The starting design is an 85-residue minibinder, largely helical, with a serine-rich tail that ends in three arginines. Its target is the endoribonuclease YbeY from Chloroflexus aurantiacus, and it has no well-defined position on that surface.

Target: MIYTIEVQLDEGITADSELVERAAAAVLAAEQMPEGCEVGIRITTDDELHRLNRDFRGVDAPTDVLSFADDGHDSRFVVAPDQPRYLGDIAISYQRVLAQAAEYGHSPARELAYLTVHGVLHLLGYDHEQGPAEAARMRTREEEIMTILGLPRE

Starting binder: KTVDEFIELFKELEKKFGFPFRRFFKRAYKEMLKIIDENPGNEEEVLEKLEEFFDEFMESLERRKKKLKPSSSSSLSSSSSLRRR

In silico complex, binder last:
């Protein structure tokens, strides 16, 4: 794999980390990202996503995925141009994966892959909250990538 | 403060604040080790450089905490839209 996808599962979580790696890499490949790009992905809990949403976005509400893009603007600790590109980090609630899969009648694997794809697209600058055109563009891209992964809508 | 105590302090900060600043902490750790490894046998100089390193590191961490804005949540409105409604 020409990308570095670091997946961390919180204690007690048994999510399919290889699927997460494949999903993230598929997004980067579909978006023609340069070799050596890095993404960090943490599979964690509702409580942790709630805390992150509150502490970093100022929104005291639950959520299923958060993306933390690395902007690289600080002087001393900035990534040099000749080093691997670190795109940022994503946090996903596995509890939401399971609940949403059950609610919509899809496998946990499909939902996990979908939230991974969604999160990585956010790191790359897609933003469904910028209006209907952007939401449609992002949804179209998500579906294309899910098809590549062999996980299309049923 | 000793070299080992600086290393322990760094690891405690990484444990507490490393996510979502993983790359920042990884690069900072490499720089800390470089300070230690490039000045063998001169503990006074190493400690002085580590103090300066930690001052700059803490300022940079605080700036990153203030600047970091997570992207919009995927929330239920956009995720797998054809599956949901």
């Amino acid at each position: 794999m020409i990308y570095t996808i670091e997946v961390q599962l919180d204690e007690g979580i048994t999510a399919d980390s290889e699927l997460v790696e494949r999903a993230a890499a598929a997004v980067l490949a579909a978006e023609q990202m340069p070799e050596g790009c890095e993404v960090g992905i943490r599979i964690t809990t509702d409580d942790e996503l709630h805390r992150l949403n509150r502490d970093f976005r100022g929104v005291d509400a639950p959520t299923d995925v958060l993306s933390f893009a690395d902007d690289g603007h600080d002087s001393r600790f900035v990534v040099a141009p000749d080093q691997p590109r670190y795109l940022g980090d994503i946090a996903i609630s596995y509890q939401r994966v399971l609940a949403q899969a059950a609610e919509y009648g899809h496998s946990p694997a499909r939902e996990l892959a979908y939230l991974t794809v969604h999160g990585v697209l956010h790191l790359l600058g897609y933003d469904h909250e910028q209006g209907p055109a952007e939401a449609a563009r992002m949804r179209t891209r998500e579906e294309e990538i899910m098809t590549i992964l062999g996980l299309p809508r049923e | 403060k000793t070299v080992d105590e600086f290393i322990e302090l760094f690891k405690e900060l990484e444990k507490k604040f490393g996510f979502p600043f993983r790359r920042f902490f990884k690069r900072a750790y490499k720089e800390m080790l470089k300070i230690i490894d490039e000045n063998p046998g001169n503990e006074e100089e190493v400690l002085e450089k580590l103090e300066e390193f930690f001052d700059e590191f803490m300022e940079s961490l605080e700036r990153r905490k203030k600047k970091l804005k997570p992207s919009s949540s995927s929330s239920l409105s956009s995720s797998s839209s054809l599956r949901r409604r």

All structures and outcomes here are computed, and none has been confirmed by experiment.

## Design 1: E56R+L76K

Introduced into this binder, E56R+L76K is predicted to be neutral. It reverses a charge on helix 3 and adds one to the tail, but the binder's placement stays uncertain. The starting design remains the parent.

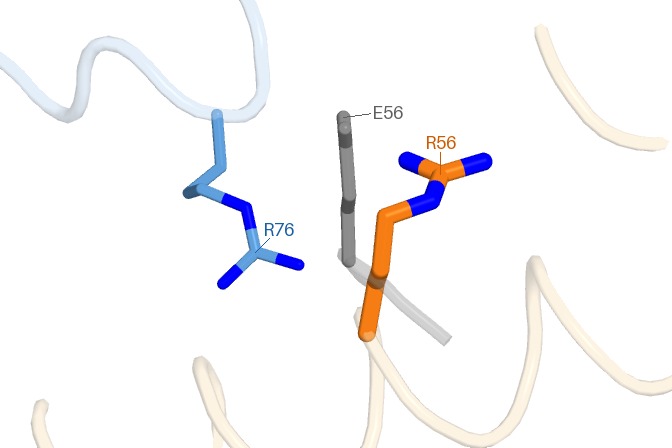
E56R near target Arg76, with the old side chain gray, the new one orange and target residues blue. Dashes in these pictures mark polar contacts in a single prediction; some don't hold up in repeat predictions, and the text doesn't count them.

## Design 2: S60R+R83A

Predicted binding after S60R+R83A is on par with the parent's. Helix 3 gains an arginine and the tail loses one, with no reliable contacts to interpret.

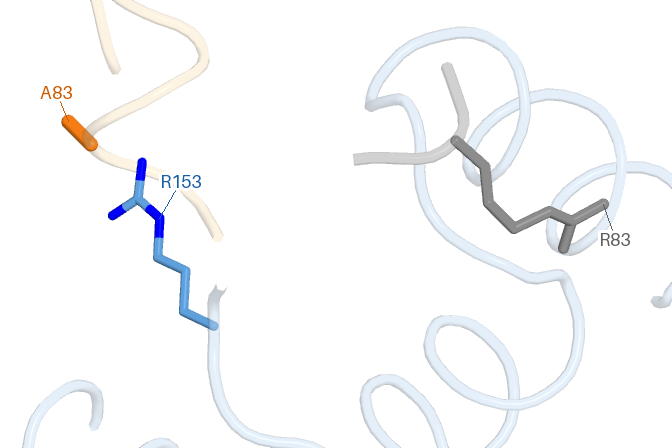
R83A near target Arg153, with the old binder overlaid on the new pose.

## Design 3: R27K+L82Q

Carrying R27K+L82Q, the binder matches the parent in modelled binding. Helix 2 keeps its positive charge, the tail becomes more polar, and the pose remains unresolved.

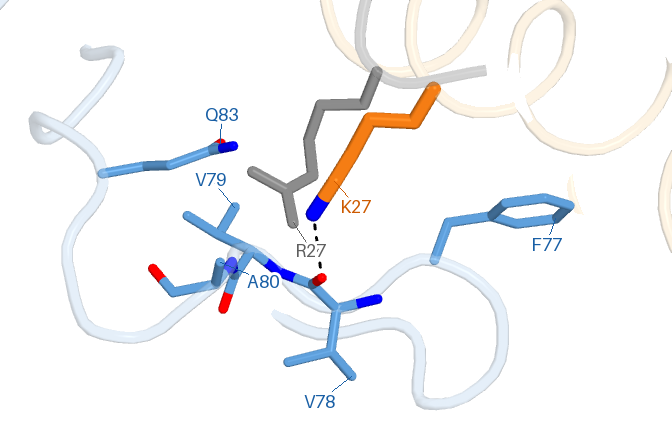
R27K beside target Phe77, Val78 and Val79.

## Design 4: F19Y

As far as predicted binding goes, F19Y is neutral. Adding a hydroxyl to this ring, in the loop before helix 2, does not settle the binder.

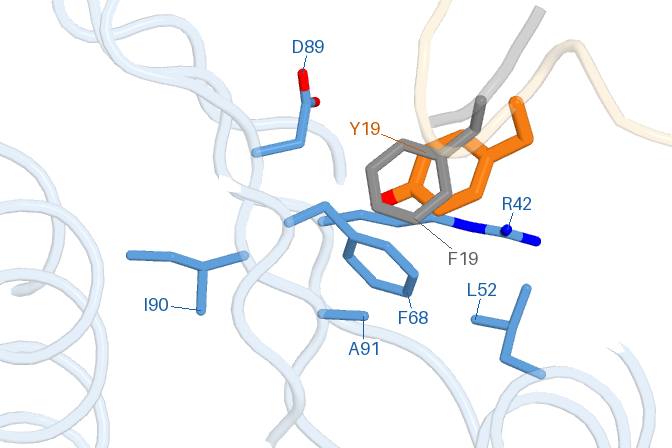
F19Y among target Arg42, Leu52 and Phe68.

## Design 5: F21M+S72N

F21M+S72N makes little difference to computed binding. A flexible side chain replaces a loop aromatic and an amide enters the tail, still without a dependable pose. None of the mutations so far is kept.

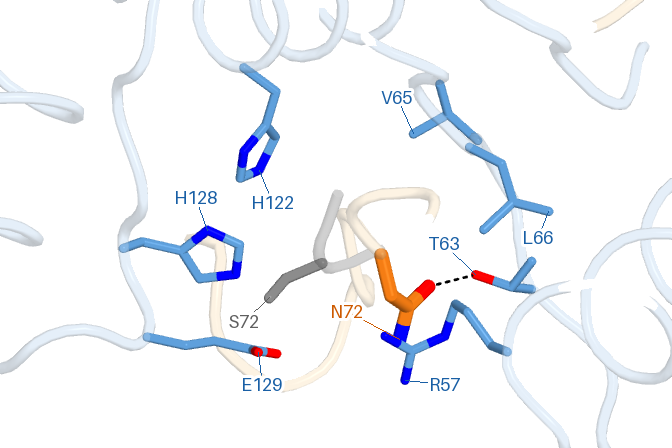
S72N near target His122, His128 and Glu129.

## Design 6: L68V

Predicted binding after L68V is better than the parent's, and the binder now takes a defined position. Its Val68, just past helix 3, rests against target Arg57, Leu66 and Phe68. The shorter, branched side chain may fit this largely hydrophobic patch better, though leucine offers no reliable contacts for comparison. This becomes the parent.

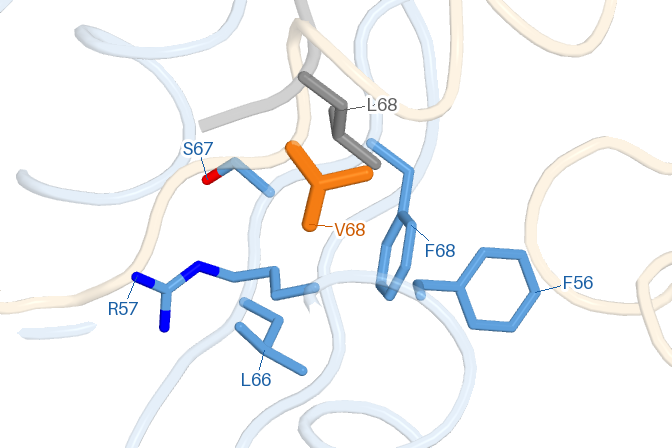
L68V by target Arg57, Leu66 and Phe68, with the old binder overlaid on the new pose.

## Design 7: F21V+R22M

Carrying F21V+R22M, the binder has a weaker modelled interaction, and its pose is uncertain again. In the parent, binder Phe21 lies against target Phe56 and Phe68, while binder Arg22 forms a salt bridge with target Asp89. Valine has less reach and methionine has no charge, so either could be responsible. Both are dropped.

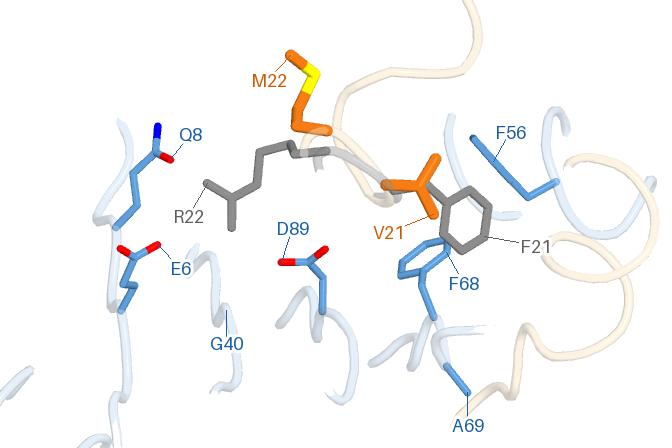
F21V+R22M near target Phe56, Phe68 and Asp89.

## Design 8: S73L

For predicted binding, S73L is neutral. This tail position trades a hydrogen bond to target Glu129 for contact with target Asp64, an unpromising partner for leucine. Binder Arg27 also reaches target Val78, but the parent stands.

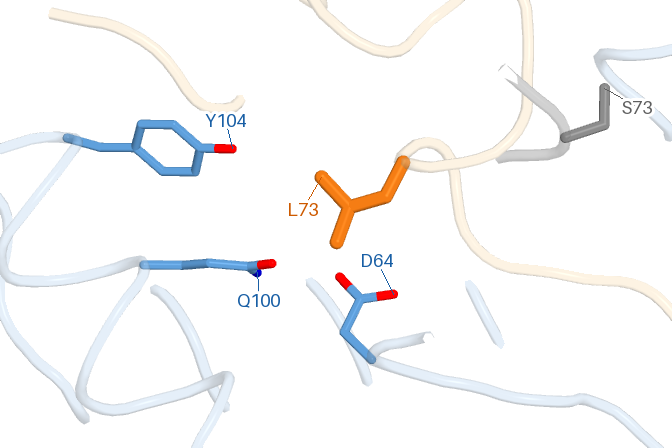
S73L near target Asp64, Gln100 and Tyr104, with the old binder overlaid on the new pose.

## Design 9: S72Y+S73L

S72Y+S73L is also a neutral change in the prediction. Binder Ser72 only grazes target His128, whereas tyrosine lies against His118, His128 and Arg139. Binder Lys69 and Pro70 gain contacts along target Asp127 to Glu129. Leu73, however, gives up serine's hydrogen bond and finds no stable partner. The pair is not kept.

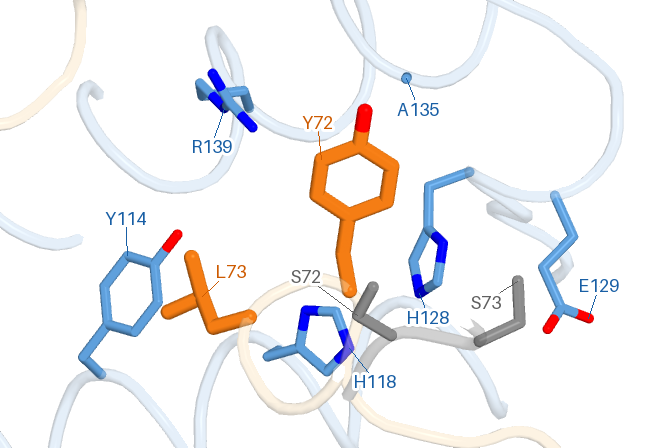
S72Y+S73L near target His118, His128, Glu129 and Arg139.

## Design 10: S72Y

Computed binding after S72Y alone is level with the parent's. The tyrosine makes the same contacts and also hydrogen-bonds to target Glu142, while binder Lys69 and Pro70 engage as before. These contacts do not explain the lack of a gain, and the L68V design remains the parent.

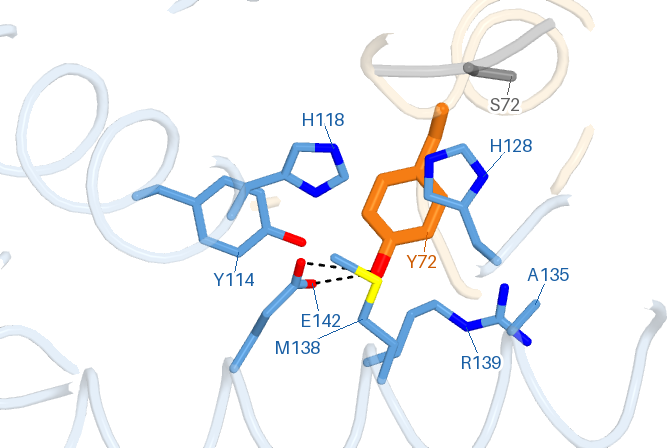
S72Y among target His118, His128, Arg139 and Glu142.

## Design 11: F21L+E56D

Carrying F21L+E56D, the binder forms a stronger predicted interaction. Its Leu21 stays on target Phe56 but no longer reaches Phe68. On helix 3, binder Asp56 keeps glutamate's salt bridge to target Arg76 and now also packs against that residue.

Elsewhere, binder Pro20 meets target Leu52, binder Arg27 meets target Val78, and binder Glu31 pairs with target Arg76. The shorter side chains may let the surfaces sit closer, though this design cannot separate their effects. Both carry forward.

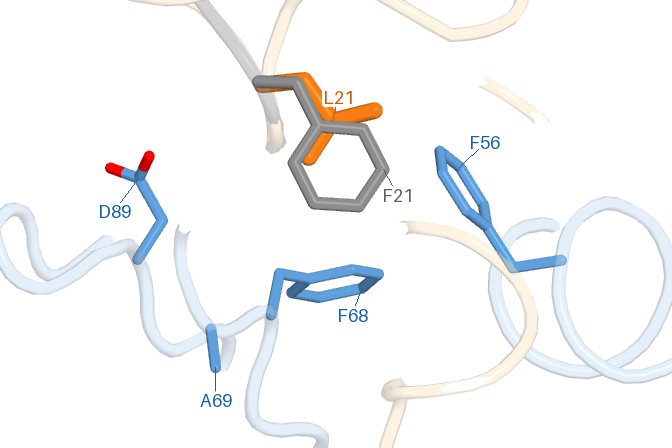
F21L beside target Phe56 and Phe68.

## Design 12: L21F

In terms of predicted binding, the reversal L21F is detrimental. The ring regains target Phe68 and binder Phe19 picks up target Leu52, but binder Val68 loses target Leu66. The bulkier residue may disturb packing on this shared patch. Since binder Asp56 is unchanged, the comparison shows that leucine itself is favored here, and it stays.

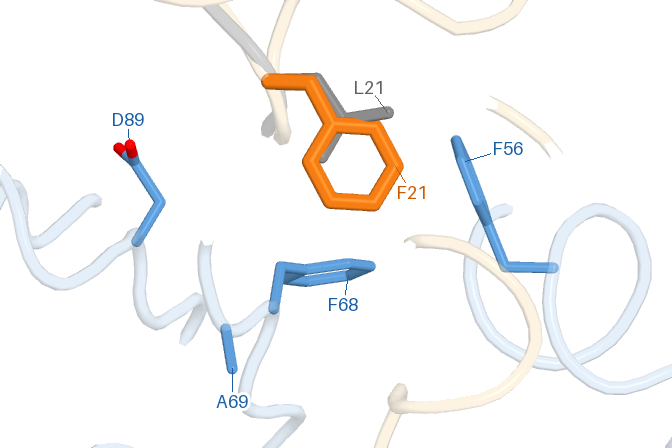
L21F beside target Phe56 and Phe68.

## Design 13: F19S

Introduced into this binder, F19S is a predicted improvement. Binder Phe19 leans on target Arg42, while serine hydrogen-bonds to it. A small polar group plausibly suits this charged strand residue better than a bulky ring. This is the new parent.

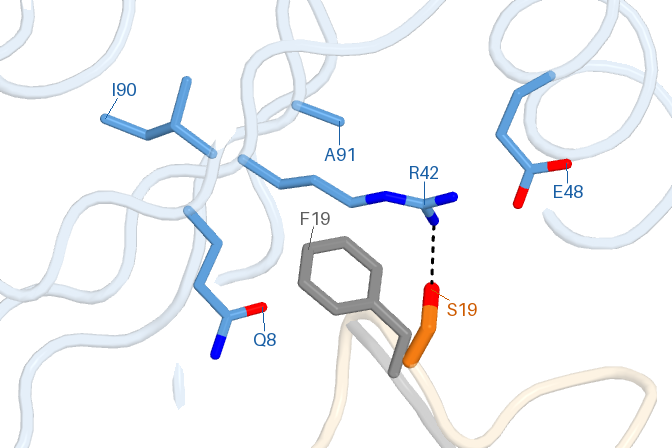
F19S near target Arg42 and Glu48.

## Design 14: R64L

Modelled binding after R64L is worse than the parent's. Binder Arg64, on helix 3, forms salt bridges with target Asp70 and Asp74 and touches Asp71. Leucine lies against target Phe68, Ala69 and Asp70 but cannot balance the acidic loop's charge, a likely cause of the decline.

Binder Ser19 gains hydrogen bonds, while binder Lys16 and Phe17 lose their hold on the target helix bearing Arg51 and Asp55. Arg64 stays.

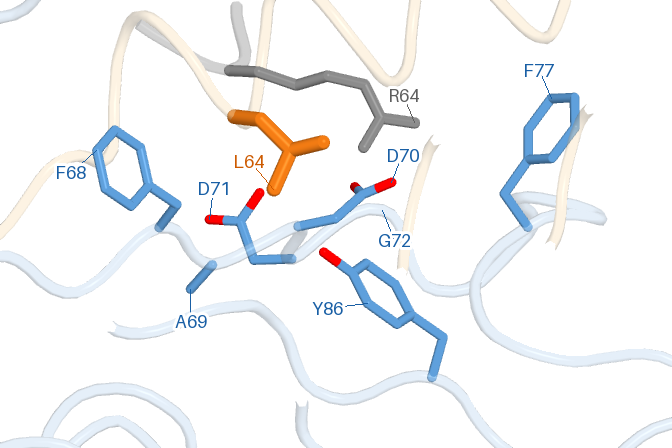
R64L beside target Phe68, Ala69, Asp70 and Asp71.

## Design 15: R85L

With R85L, the predicted interaction matches the parent's. Either side chain at the binder's C-terminus only brushes target Arg153, so there is probably little to gain or lose. The parent is unchanged.

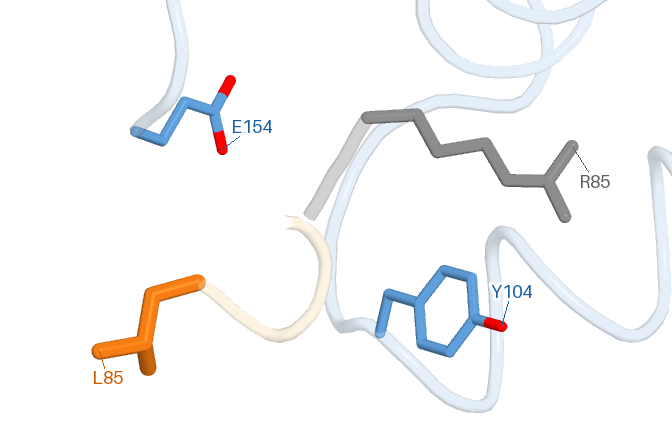
R85L near target Tyr104 and Glu154, with the old binder overlaid on the new pose.

## Design 16: A28V+S72Y

As far as predicted binding goes, A28V+S72Y is beneficial. On helix 2, binder Val28 keeps alanine's contact with target Phe77 and offers the ring more hydrophobic surface. Binder Tyr72 replaces serine's glancing contacts with packing on target His118, His128, Arg139 and Glu142, plus a hydrogen bond to Glu142.

Binder Arg23 gains a salt bridge to target Glu6, and binder Lys67 and Pro70 add hydrogen bonds. S72Y was neutral on an earlier parent and A28V is untested alone, so neither can take sole credit. Both are kept.

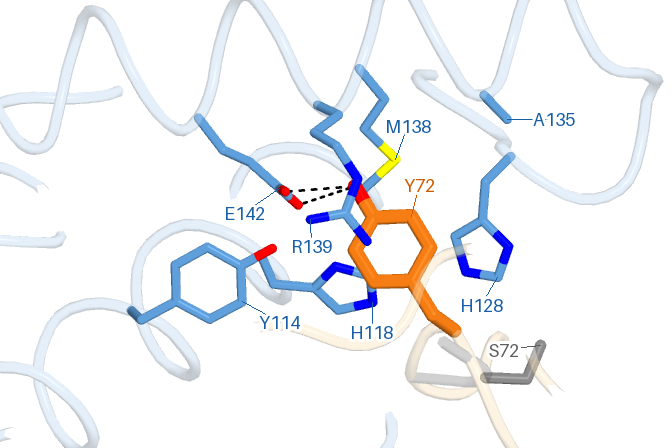
S72Y among target His118, His128, Arg139 and Glu142.

## What the target wants

The best binder is design 16, carrying F19S+F21L+A28V+E56D+L68V+S72Y. Its predicted binding is far better than the starting design's, and its modelled interface is well defined.

Final binder: KTVDEFIELFKELEKKFGSPLRRFFKRVYKEMLKIIDENPGNEEEVLEKLEEFFDDFMESLERRKKKVKPSYSSSLSSSSSLRRR

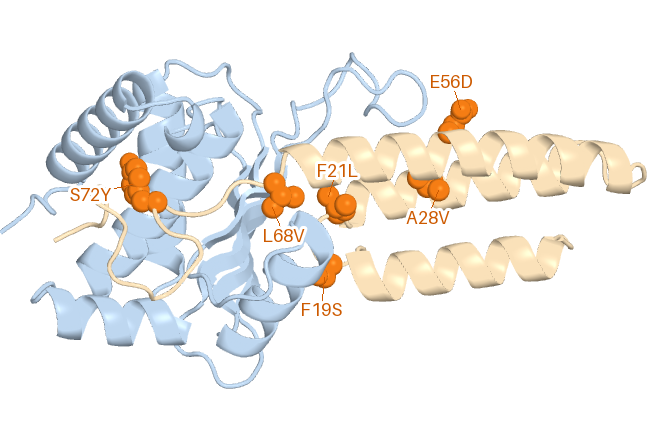
The final complex, with the target pale blue, the binder pale orange and the side chains that differ from the start as orange spheres.

The predictions favor moderately sized hydrophobic groups on the patch around target Phe56, Leu66 and Phe68. Valine at binder position 68 and leucine at 21 both outperform larger residues there, with Pro20 alongside. Target Phe77 is a second hydrophobic anchor, surrounded by binder Phe24, Val28, Phe53 and Phe57.

Around these patches, the models favor polar and charge matching. Binder Ser19 suits target Arg42, and binder Asp56 pairs with target Arg76. Binder Arg63 and Arg64 face the target's acidic loop from Asp70 to Asp74, while binder Arg22 and Arg23 meet target Glu6. Binder residues 69 to 72 run past the target's histidines, where Tyr72 fits but has no demonstrated benefit alone.

The predictions argue against bulky rings at binder positions 19 and 21, against replacing Arg64 with leucine, and against shrinking position 21 to valine while removing the charge at 22. Leucine at tail positions 73 or 85 brings no predicted gain.